# Shaping an antibody interface against a pilus assembly protein

The starting design is an antibody Fv that sits across a short helix and neighbouring loops of a Paraburkholderia pilus assembly protein. All structures here are computed, and each outcome reflects a prediction about the interface, not a binding measurement.

Target (possibly a single domain): MPAATELGHTFELQAGLSLEQQLQSWAHDAGWTLTWNLTDDWVVPGNKSYGTDFAQAAQQVIEQAANNGADIRADLYSGNRSLVVHQAGAVR

Starting design: VH: EVQLVESGGGLVQPKGSLKLSCAASGFTFSDYQMNWVRQAPGKGLEWVARIFTKANNYVTYYADSVKDRFTISRDDSQSMLYLQMNNLKTEDTAMYYCVRGGFSYWGQGTSVTVSS VL: DIQMTQSPASLSASVGETVTITCRASGNVGGFVAWFQQKQGKSPQLLVYNANRLADGVPSRFSGSGSGTQYSLKINSLQPEDFGSYYCQHSDDYPWTFGGGTKLEIK

Backbone model:
């Protein structure tokens, strides 16, 4: 576990912790800026691993939440290494 | 209020074709991924197809049961979702629902019967 | 592909009883499980998402729980309007499959 973490950043959701707080930590570790433009947040109900690429991992999490009743989306700005999570249909 | 209204269902012979439509209103349609879900008479729910938004290059996904026979598409300027169904089989007989994003809003469905 | 195995397929209960419906995922879905109610002749409606969050307007007698591969929907103090069919669904990755359904009937 420590050796695998030191060789590459595996992005894992942990049960019982805020989704936003975990994604902020992922972004920090990957050198990305995460903007959370929502008033809502979720306590993650289960552990799950998402691999080593922050953008793909974060997008998958947001899509899974969006596929599961949340009206949210993520806009990816690769040139600035920025991810914005906001209400679907909202203007930035 | 969010509304999804399906149309285009009907009776069709096997190997025939049919195009379903879904008119959306009450929300910014272009910001939402969209799905078709079907339910055969007396049976459970089966996800059929999804189309993502322009921001995701309109990527599409299909259930194996309909792959290469059905085509999902959308017209954001008219707030319309479509399902082109070709080479229809009797097992495609179902109520077809237009479903927004994370399955939070469902239309009332349009009935498709494939029978000789 | 992740399969959702829902049980029981049918259930008879009286008004006022508490019932539990379960879904087992064939792999870890991370808590991205939703529950839907479908009344006879109507479209499905979302009840629960993210395993344990109630959709807007859903009575508090409904609750969801679970993690990993095991998920449950509990309905406390059944009301006449609760009879119908219930489906679970995962949103881990495509295909976004539903459980086989549970028909809840009045007895």
């Amino acid at each position: 576990m420590p050796a695998a973490t030191e060789l590459g950043h595996t992005f894992e959701l942990q049960a019982g912790l805020s989704l936003e707080q975990q994604l902020q930590s992922w972004a920090h570790d990957a050198g990305w800026t995460l903007t959370w433009n929502l008033t809502d947040d979720w306590v993650v109900p289960g552990n799950k691993s998402y691999g080593t690429d922050f953008a793909q991992a974060a997008q998958q999490v947001i899509e899974q939440a969006a596929n599961n009743g949340a009206d949210i989306r993520a806009d990816l700005y690769s040139g600035n290494r920025s991810l914005v999570v906001h209400q679907a249909g909202a203007v930035r | 209020e969010v509304q999804l209204v399906e149309s285009g269902g009907g009776l069709v012979q096997p190997k025939g074709s049919l195009k379903l439509s879904c008119a959306a209103s009450g929300f910014t349609f272009s910001d939402y991924q969209m799905n078709w879900v079907r339910q055969a008479p007396g049976k459970g729910l089966e996800w059929v197809a999804r189309i993502f938004t322009k921001a995701n290059n309109y990527v599409t996904y299909y259930a194996d049961s309909v792959k290469d026979r059905f085509t999902i598409s959308r017209d954001d300027s008219q707030s319309m979702l479509y399902l082109q169904m070709n080479n229809l089989k009797t097992e495609d007989t179902a109520m077809y629902y237009c479903v927004r994003g994370g399955f939070s809003y469902w239309g009332q469905g349009t009935s498709v019967t494939v029978s000789s | 592909d992740i399969q959702m195995t829902q049980s029981p397929a049918s259930l008879s209960a009286s008004v006022g009883e508490t019932v539990t419906i379960t879904c087992r995922a064939s792999g870890n879905v991370g808590g991205f499980v939703a529950w839907f109610q479908q009344k006879q002749g109507k479209s499905p409606q979302l009840l629960v998402y993210n395993a344990n969050r109630l959709a807007d307007g859903v009575p508090s007698r409904f609750s969801g729980s679970g993690s990993g591969t095991q998920y449950s929907l509990k309905i406390n103090s059944l009301q006449p309007e609760d009879f119908g069919s219930y489906y679970c669904q995962h949103s881990d990755d495509y295909p976004w499959t539903f459980g086989g359904g549970t028909k809840l009937e009045i007895k």

Residues are numbered sequentially along each chain, not by an antibody scheme. Centrally, light-chain F32, Y49, N50 and S91 surround target N68, while heavy-chain Q33 and R50 hydrogen-bond to target N67. On one flank, heavy-chain D31 and R100 form salt bridges with target R73 and D71. On the other, light-chain R53 and D92 pair with target D40 and K48. This design begins as the current lead.

## Light-chain CDR-L1 and the heavy-chain loops

What does light-chain G30P/A34W do?

Result: Predicted affinity decreases. Light-chain G30 originally skims target residues P45 to K48, and light-chain A34 grazes target N68. The mutant cannot be placed reliably, so contacts implicate neither mutation in particular.

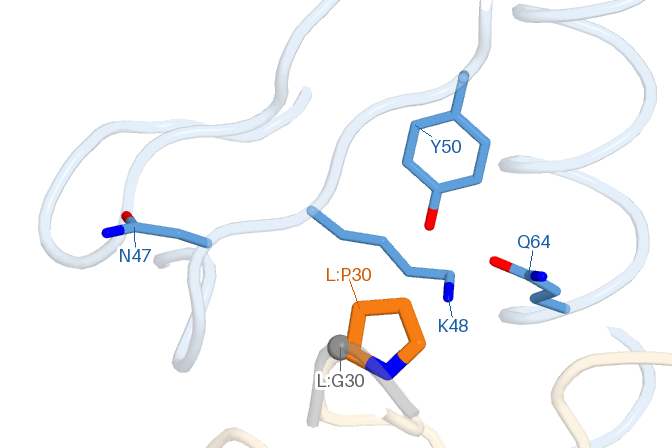
Light-chain G30P is overlaid on the earlier pose near target N47 and K48, with the old side chain gray, the new one orange and target residues blue. These views use one predicted model apiece and draw its polar contacts as dashes; the description keeps to bonds found in a majority of the models.

How does light-chain G30D fare?

Result: It underperforms in silico. Aspartate adds a negative charge near target K48, which might seem complementary, but no dependable pose emerges to explain the loss.

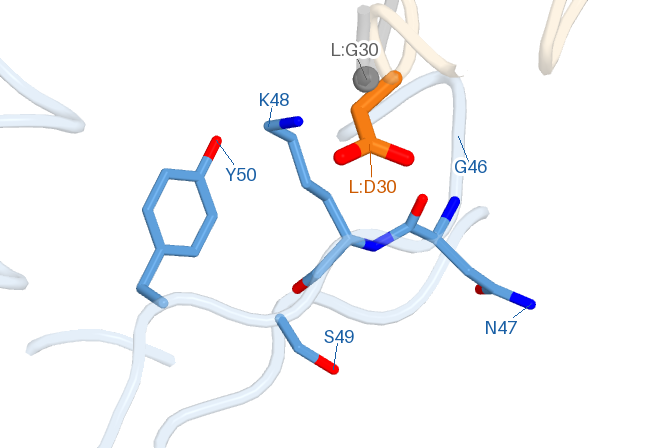
Light-chain G30D is overlaid on the earlier pose beside target G46 to Y50.

What follows from heavy-chain Q33M/G102S?

Result: This design is less likely to bind, by the model. Methionine cannot reproduce the glutamine's hydrogen bond to target N67, and serine may disturb the glycine's backbone bonds to target A66 and G69. With the new pose uncertain, either could be responsible.

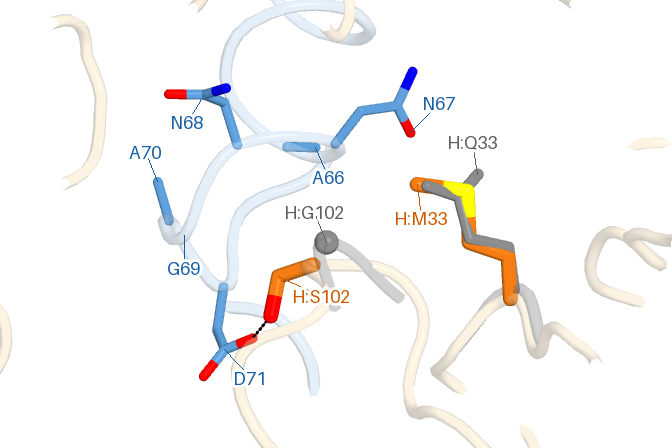
Heavy-chain Q33M/G102S is shown with target A66 to D71.

What about heavy-chain Y32S, in CDR-H1?

Result: Predicted affinity increases, and this becomes the current lead. Serine gives up the tyrosine's contacts with target D71 and A88, and heavy-chain D31 and Q33 lose hydrogen bonds. However, heavy-chain F27 and T28 now rest against target G89, and T28 bonds to the backbone of target A90. Removing the ring probably lets the loop settle differently.

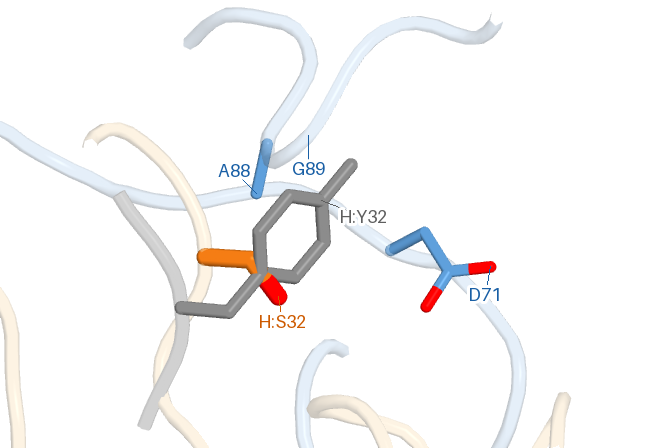
Heavy-chain Y32S appears beside target D71, A88 and G89.

## Around target N68 and the adjoining loop

How does heavy-chain S104I with light-chain Y49F compare?

Result: It underperforms badly in silico. In the current lead, the serine hydrogen-bonds to target D71, and the framework tyrosine lies against target N68 and G69. Both mutations remove a hydroxyl, so lost polarity may matter, but there is no trustworthy pose to check.

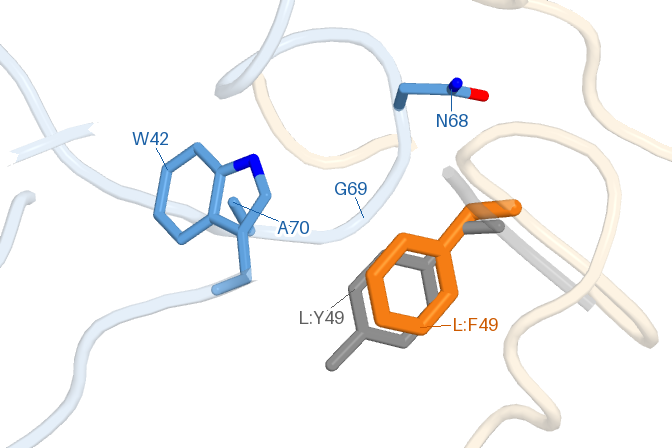
Light-chain Y49F is shown with target W42, N68, G69 and A70.

What happens with light-chain N50L, in CDR-L2?

Result: Binding is more likely, by the model, and the mutation is kept. Leucine loses a hydrogen bond to the backbone of target V43 but retains the backbone bond to target N68. Its packing extends from target P45 to W42 and N68, suggesting that this partly nonpolar patch suits a hydrophobic side chain.

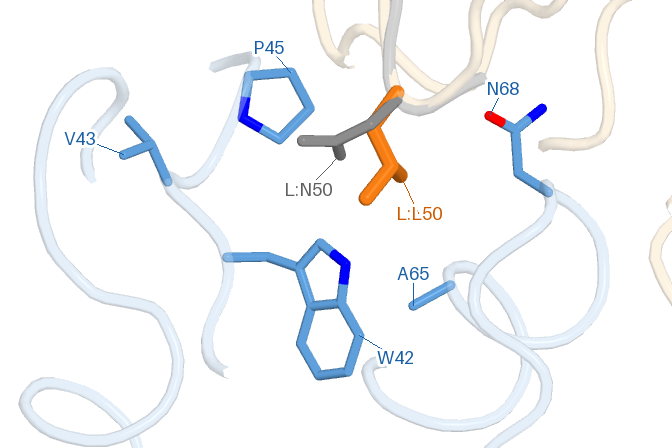
Light-chain N50L appears among target W42, P45 and N68.

What does heavy-chain G102H do in CDR-H3?

Result: Predicted affinity decreases. Histidine meets target A66 and A88 and bonds to the backbone of target A66 and A70. The glycine's bond to target G69 disappears, as does that between heavy-chain T28 and target A90. In this setting, the gains apparently fail to cover the losses.

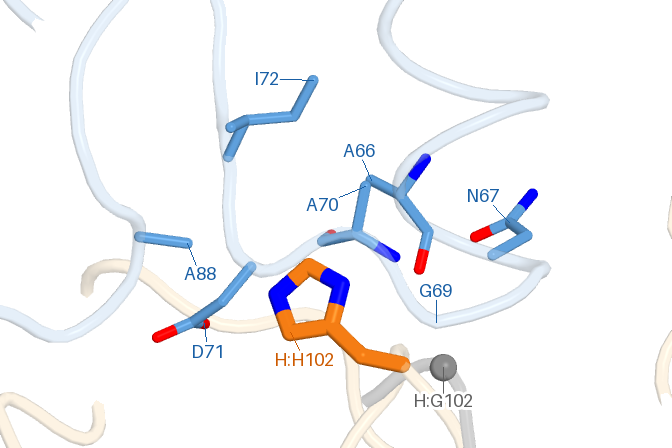
Heavy-chain G102H is drawn with target A66, G69, A70 and A88.

And heavy-chain R100W with light-chain F32S/W96Y?

Result: The design is far less likely to bind, by the model. It removes the arginine that pairs with target D71 and the phenylalanine covering target Q64 and A65, whereas light-chain W96 only brushes target N67. The first two losses seem the likelier causes, though the pose is unresolved and no mutation is isolated.

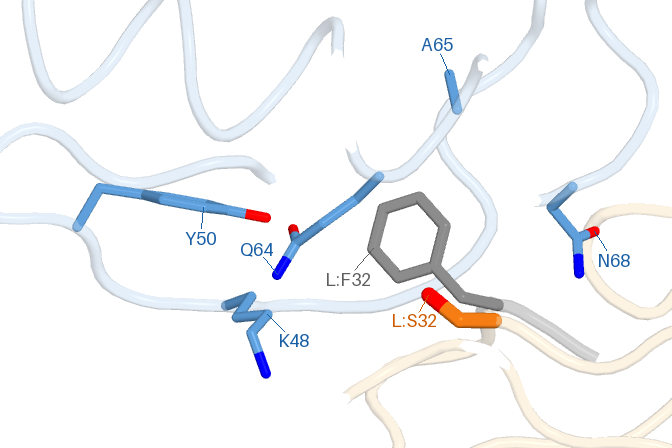
Light-chain F32S is overlaid on the earlier pose near target Q64, A65 and N68.

## The target's K48 edge and helix face

How does light-chain G30T fare?

Result: Predicted affinity is about unchanged, so the current lead stays. Threonine preserves a backbone bond to target G46 and adds contact with target K48. Elsewhere, light-chain Y49 gains packing and light-chain F32 loses some, perhaps evening things out.

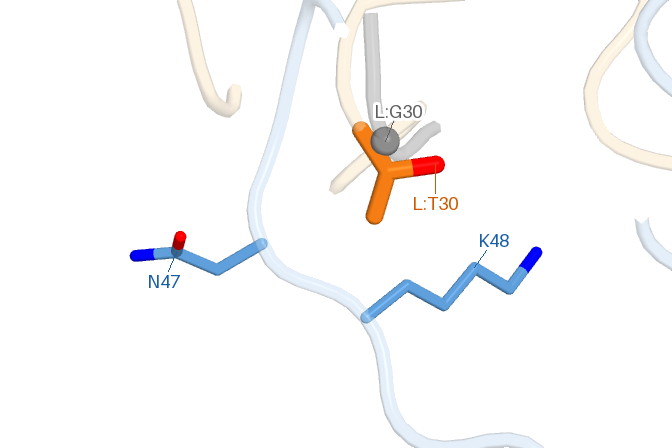
Light-chain G30T appears beside target N47 and K48.

What comes of light-chain S91R, in CDR-L3?

Result: Predicted affinity decreases sharply. Serine nestles against target N67 and N68, hydrogen-bonding to the latter. Arginine is plausibly too long and too charged for this central site, although the mutant's placement is unreliable.

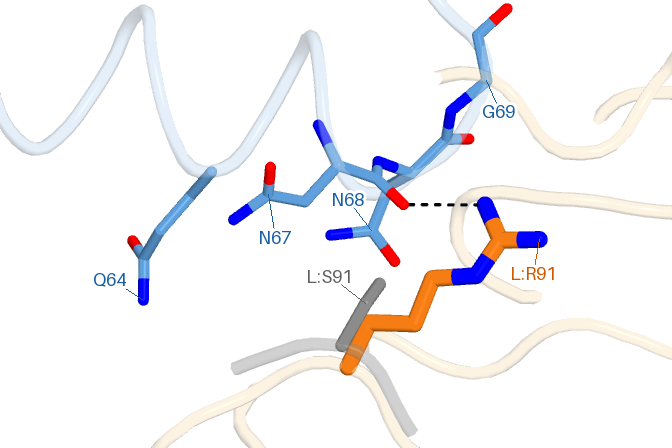
Light-chain S91R is shown with target Q64, N67 and N68.

What about heavy-chain S32L/G101T with light-chain G30D?

Result: The combination outperforms in silico and becomes the current lead. Leucine leans on target G89, threonine hydrogen-bonds to target N67, and aspartate trades the backbone bond to target G46 for a salt bridge with K48. Heavy-chain D31 gains a salt bridge with target R92, while heavy-chain T28 loses contacts. Since light-chain G30D alone hurts the starting design, its effect probably depends on its surroundings.

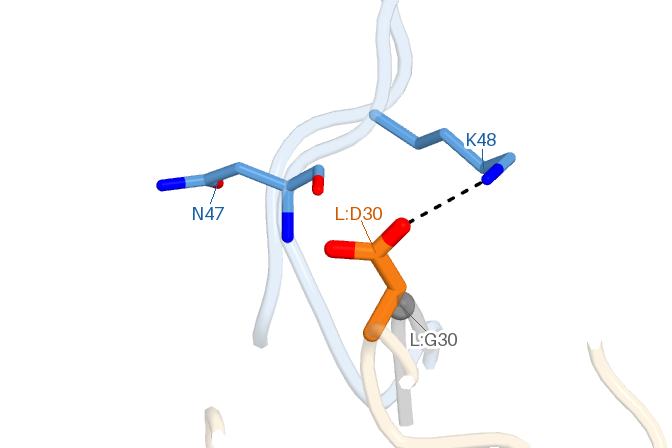
Light-chain G30D is drawn beside target N47 and K48.

How does heavy-chain F52R/F103K compare?

Result: Predicted affinity increases, and both mutations carry forward. Neither phenylalanine has much contact with the target. Arginine in CDR-H2 now forms a salt bridge with target E63, which heavy-chain Q33 also engages. Lysine lies against target D71 and makes a backbone bond to target G69. Positive side chains seem to suit these acidic sites, though their separate contributions are unknown.

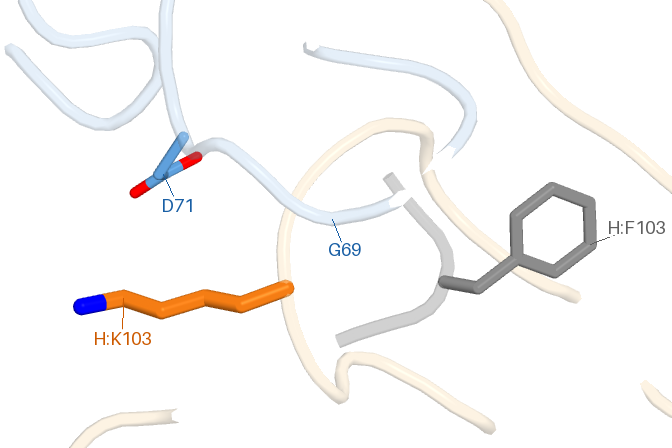
Heavy-chain F103K appears near target G69 and D71, with the old binder overlaid on the new pose.

What does light-chain D30E/Y94F change?

Result: The design is about as likely to bind, by the model, and is not kept. Glutamate still touches target K48 but lacks the salt bridge, while phenylalanine loses a marginal contact with target N67. That salt bridge therefore looks dispensable.

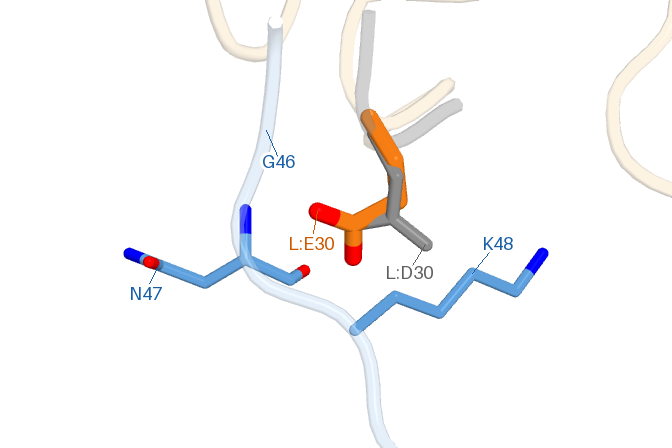
Light-chain D30E is shown with target G46, N47 and K48.

## The light-chain flank and the central contacts

What happens with light-chain R53V/D92G?

Result: It underperforms in silico. Valine loses the salt bridge to target D40, the bond to the D41 backbone and most contact with W42. Glycine loses the salt bridge to target K48 and the bond to Q64. Some heavy-chain contacts with target E63 also vanish, suggesting that loosening this flank shifts the wider interface.

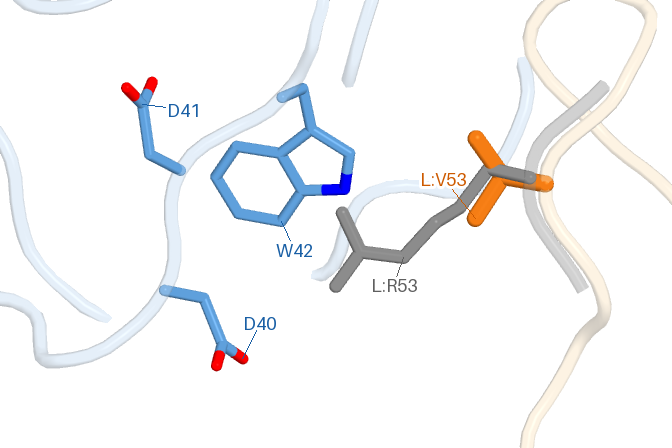
Light-chain R53V appears beside target D40, D41 and W42.

How does heavy-chain G102R fare?

Result: Binding is much less likely, by the model. Arginine contacts target A66 and reaches the backbone of target I72, but the backbone bond to A66 is gone. Heavy-chain L32 and Q33 also leave target A88 and E63, so the long side chain may be displacing its neighbours.

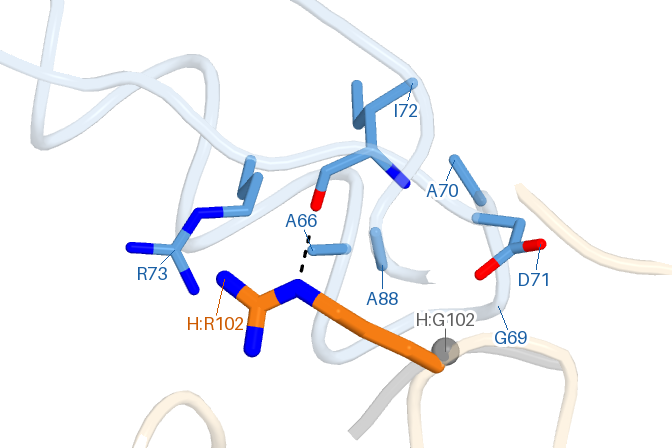
Heavy-chain G102R is drawn with target A66, I72 and A88.

What follows from light-chain A51G/D92N?

Result: It performs about equally in silico, and the current lead stands. The alanine has only faint contact to lose. Asparagine replaces the salt bridge to target K48 with a hydrogen bond and keeps the backbone bond to target Q64, so a neutral polar group appears sufficient.

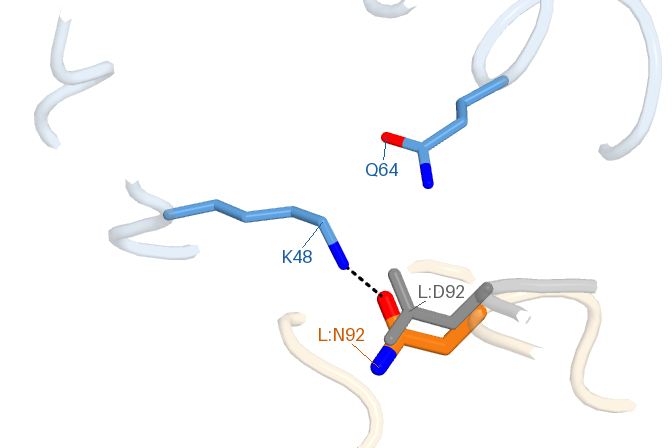
Light-chain D92N is shown with target K48 and Q64.

And light-chain Y49N?

Result: Predicted affinity decreases. Tyrosine spans target W42, N68, G69 and A70, hydrogen-bonding to W42. Asparagine bonds to the target G69 backbone but reaches neither W42 nor A70, suggesting that the ring's breadth matters.

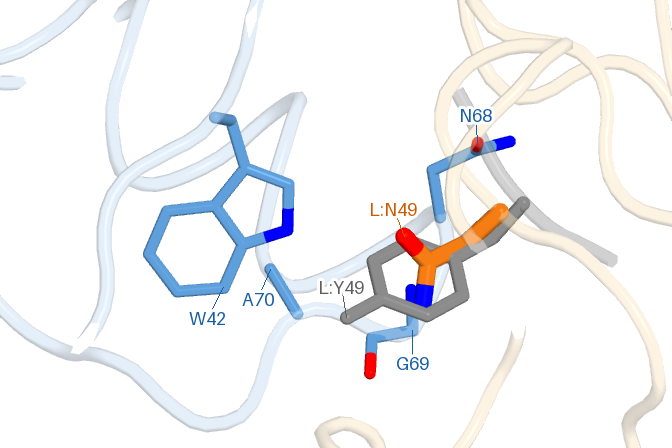
Light-chain Y49N appears among target W42, N68, G69 and A70.

What does heavy-chain G102H with light-chain S91N do?

Result: The pair outperforms the current lead in silico and is kept. Histidine exchanges the backbone bond to target A66 for packing against A66 and A88. Asparagine retains the hydrogen bond to target N68 and adds one to the N67 backbone. Heavy-chain T101 now bonds to target A66, and heavy-chain Q33 switches from target E63 to N67. Histidine alone underperforms in an earlier lead, so the asparagine or the intervening mutations may account for the difference.

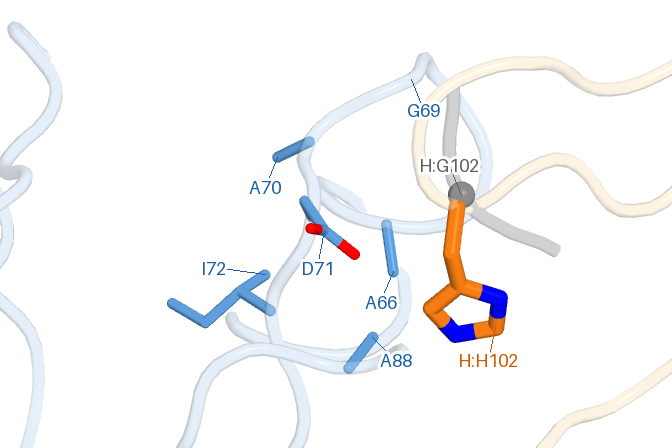
Heavy-chain G102H is shown with target A66, D71 and A88.

## The assembled interface

This last design is the best overall, with predicted affinity far above that of the start. It carries heavy-chain Y32L/F52R/G101T/G102H/F103K and light-chain G30D/N50L/S91N.

Final design: VH: EVQLVESGGGLVQPKGSLKLSCAASGFTFSDLQMNWVRQAPGKGLEWVARIRTKANNYVTYYADSVKDRFTISRDDSQSMLYLQMNNLKTEDTAMYYCVRTHKSYWGQGTSVTVSS VL: DIQMTQSPASLSASVGETVTITCRASGNVDGFVAWFQQKQGKSPQLLVYLANRLADGVPSRFSGSGSGTQYSLKINSLQPEDFGSYYCQHNDDYPWTFGGGTKLEIK

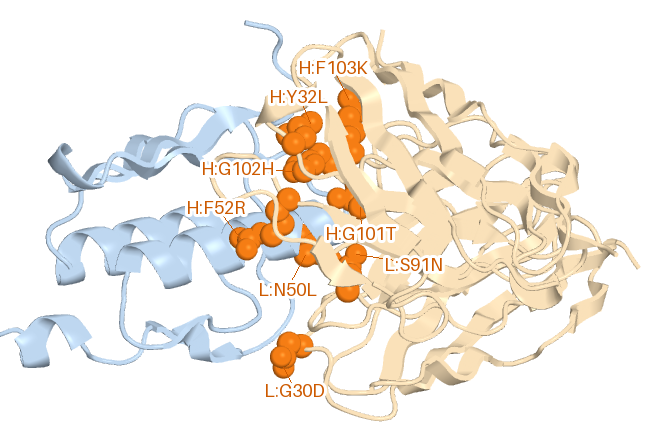
The whole final complex shows the target in pale blue, the binder in pale orange and side chains that differ from the start as orange spheres.

## What this target wants from a binder

At the centre, the predictions favor compact hydrogen-bonding side chains around target A66, N67 and N68, supplied by light-chain N91 and heavy-chain Q33 and T101. Beside these they favor broad packing: leucine at light-chain 50 and tyrosine at light-chain 49 against target W42, with light-chain F32 over target Q64.

Around that core, the favored designs match charges. Heavy-chain R50 and R52 face target E63, heavy-chain R100 and K103 face target D71, heavy-chain D31 meets target R73 and R92, and light-chain R53 meets target D40. Target K48 seems less demanding, tolerating the loss of a salt bridge from either light-chain 30 or 92.

The predictions argue against arginine at light-chain 91 or heavy-chain 102, shrinking light-chain Y49, and stripping light-chain R53 and D92 together. Light-chain G30D and heavy-chain G102H each lower predicted affinity alone yet belong to improved combinations, so they are best judged alongside the residues that accompany them.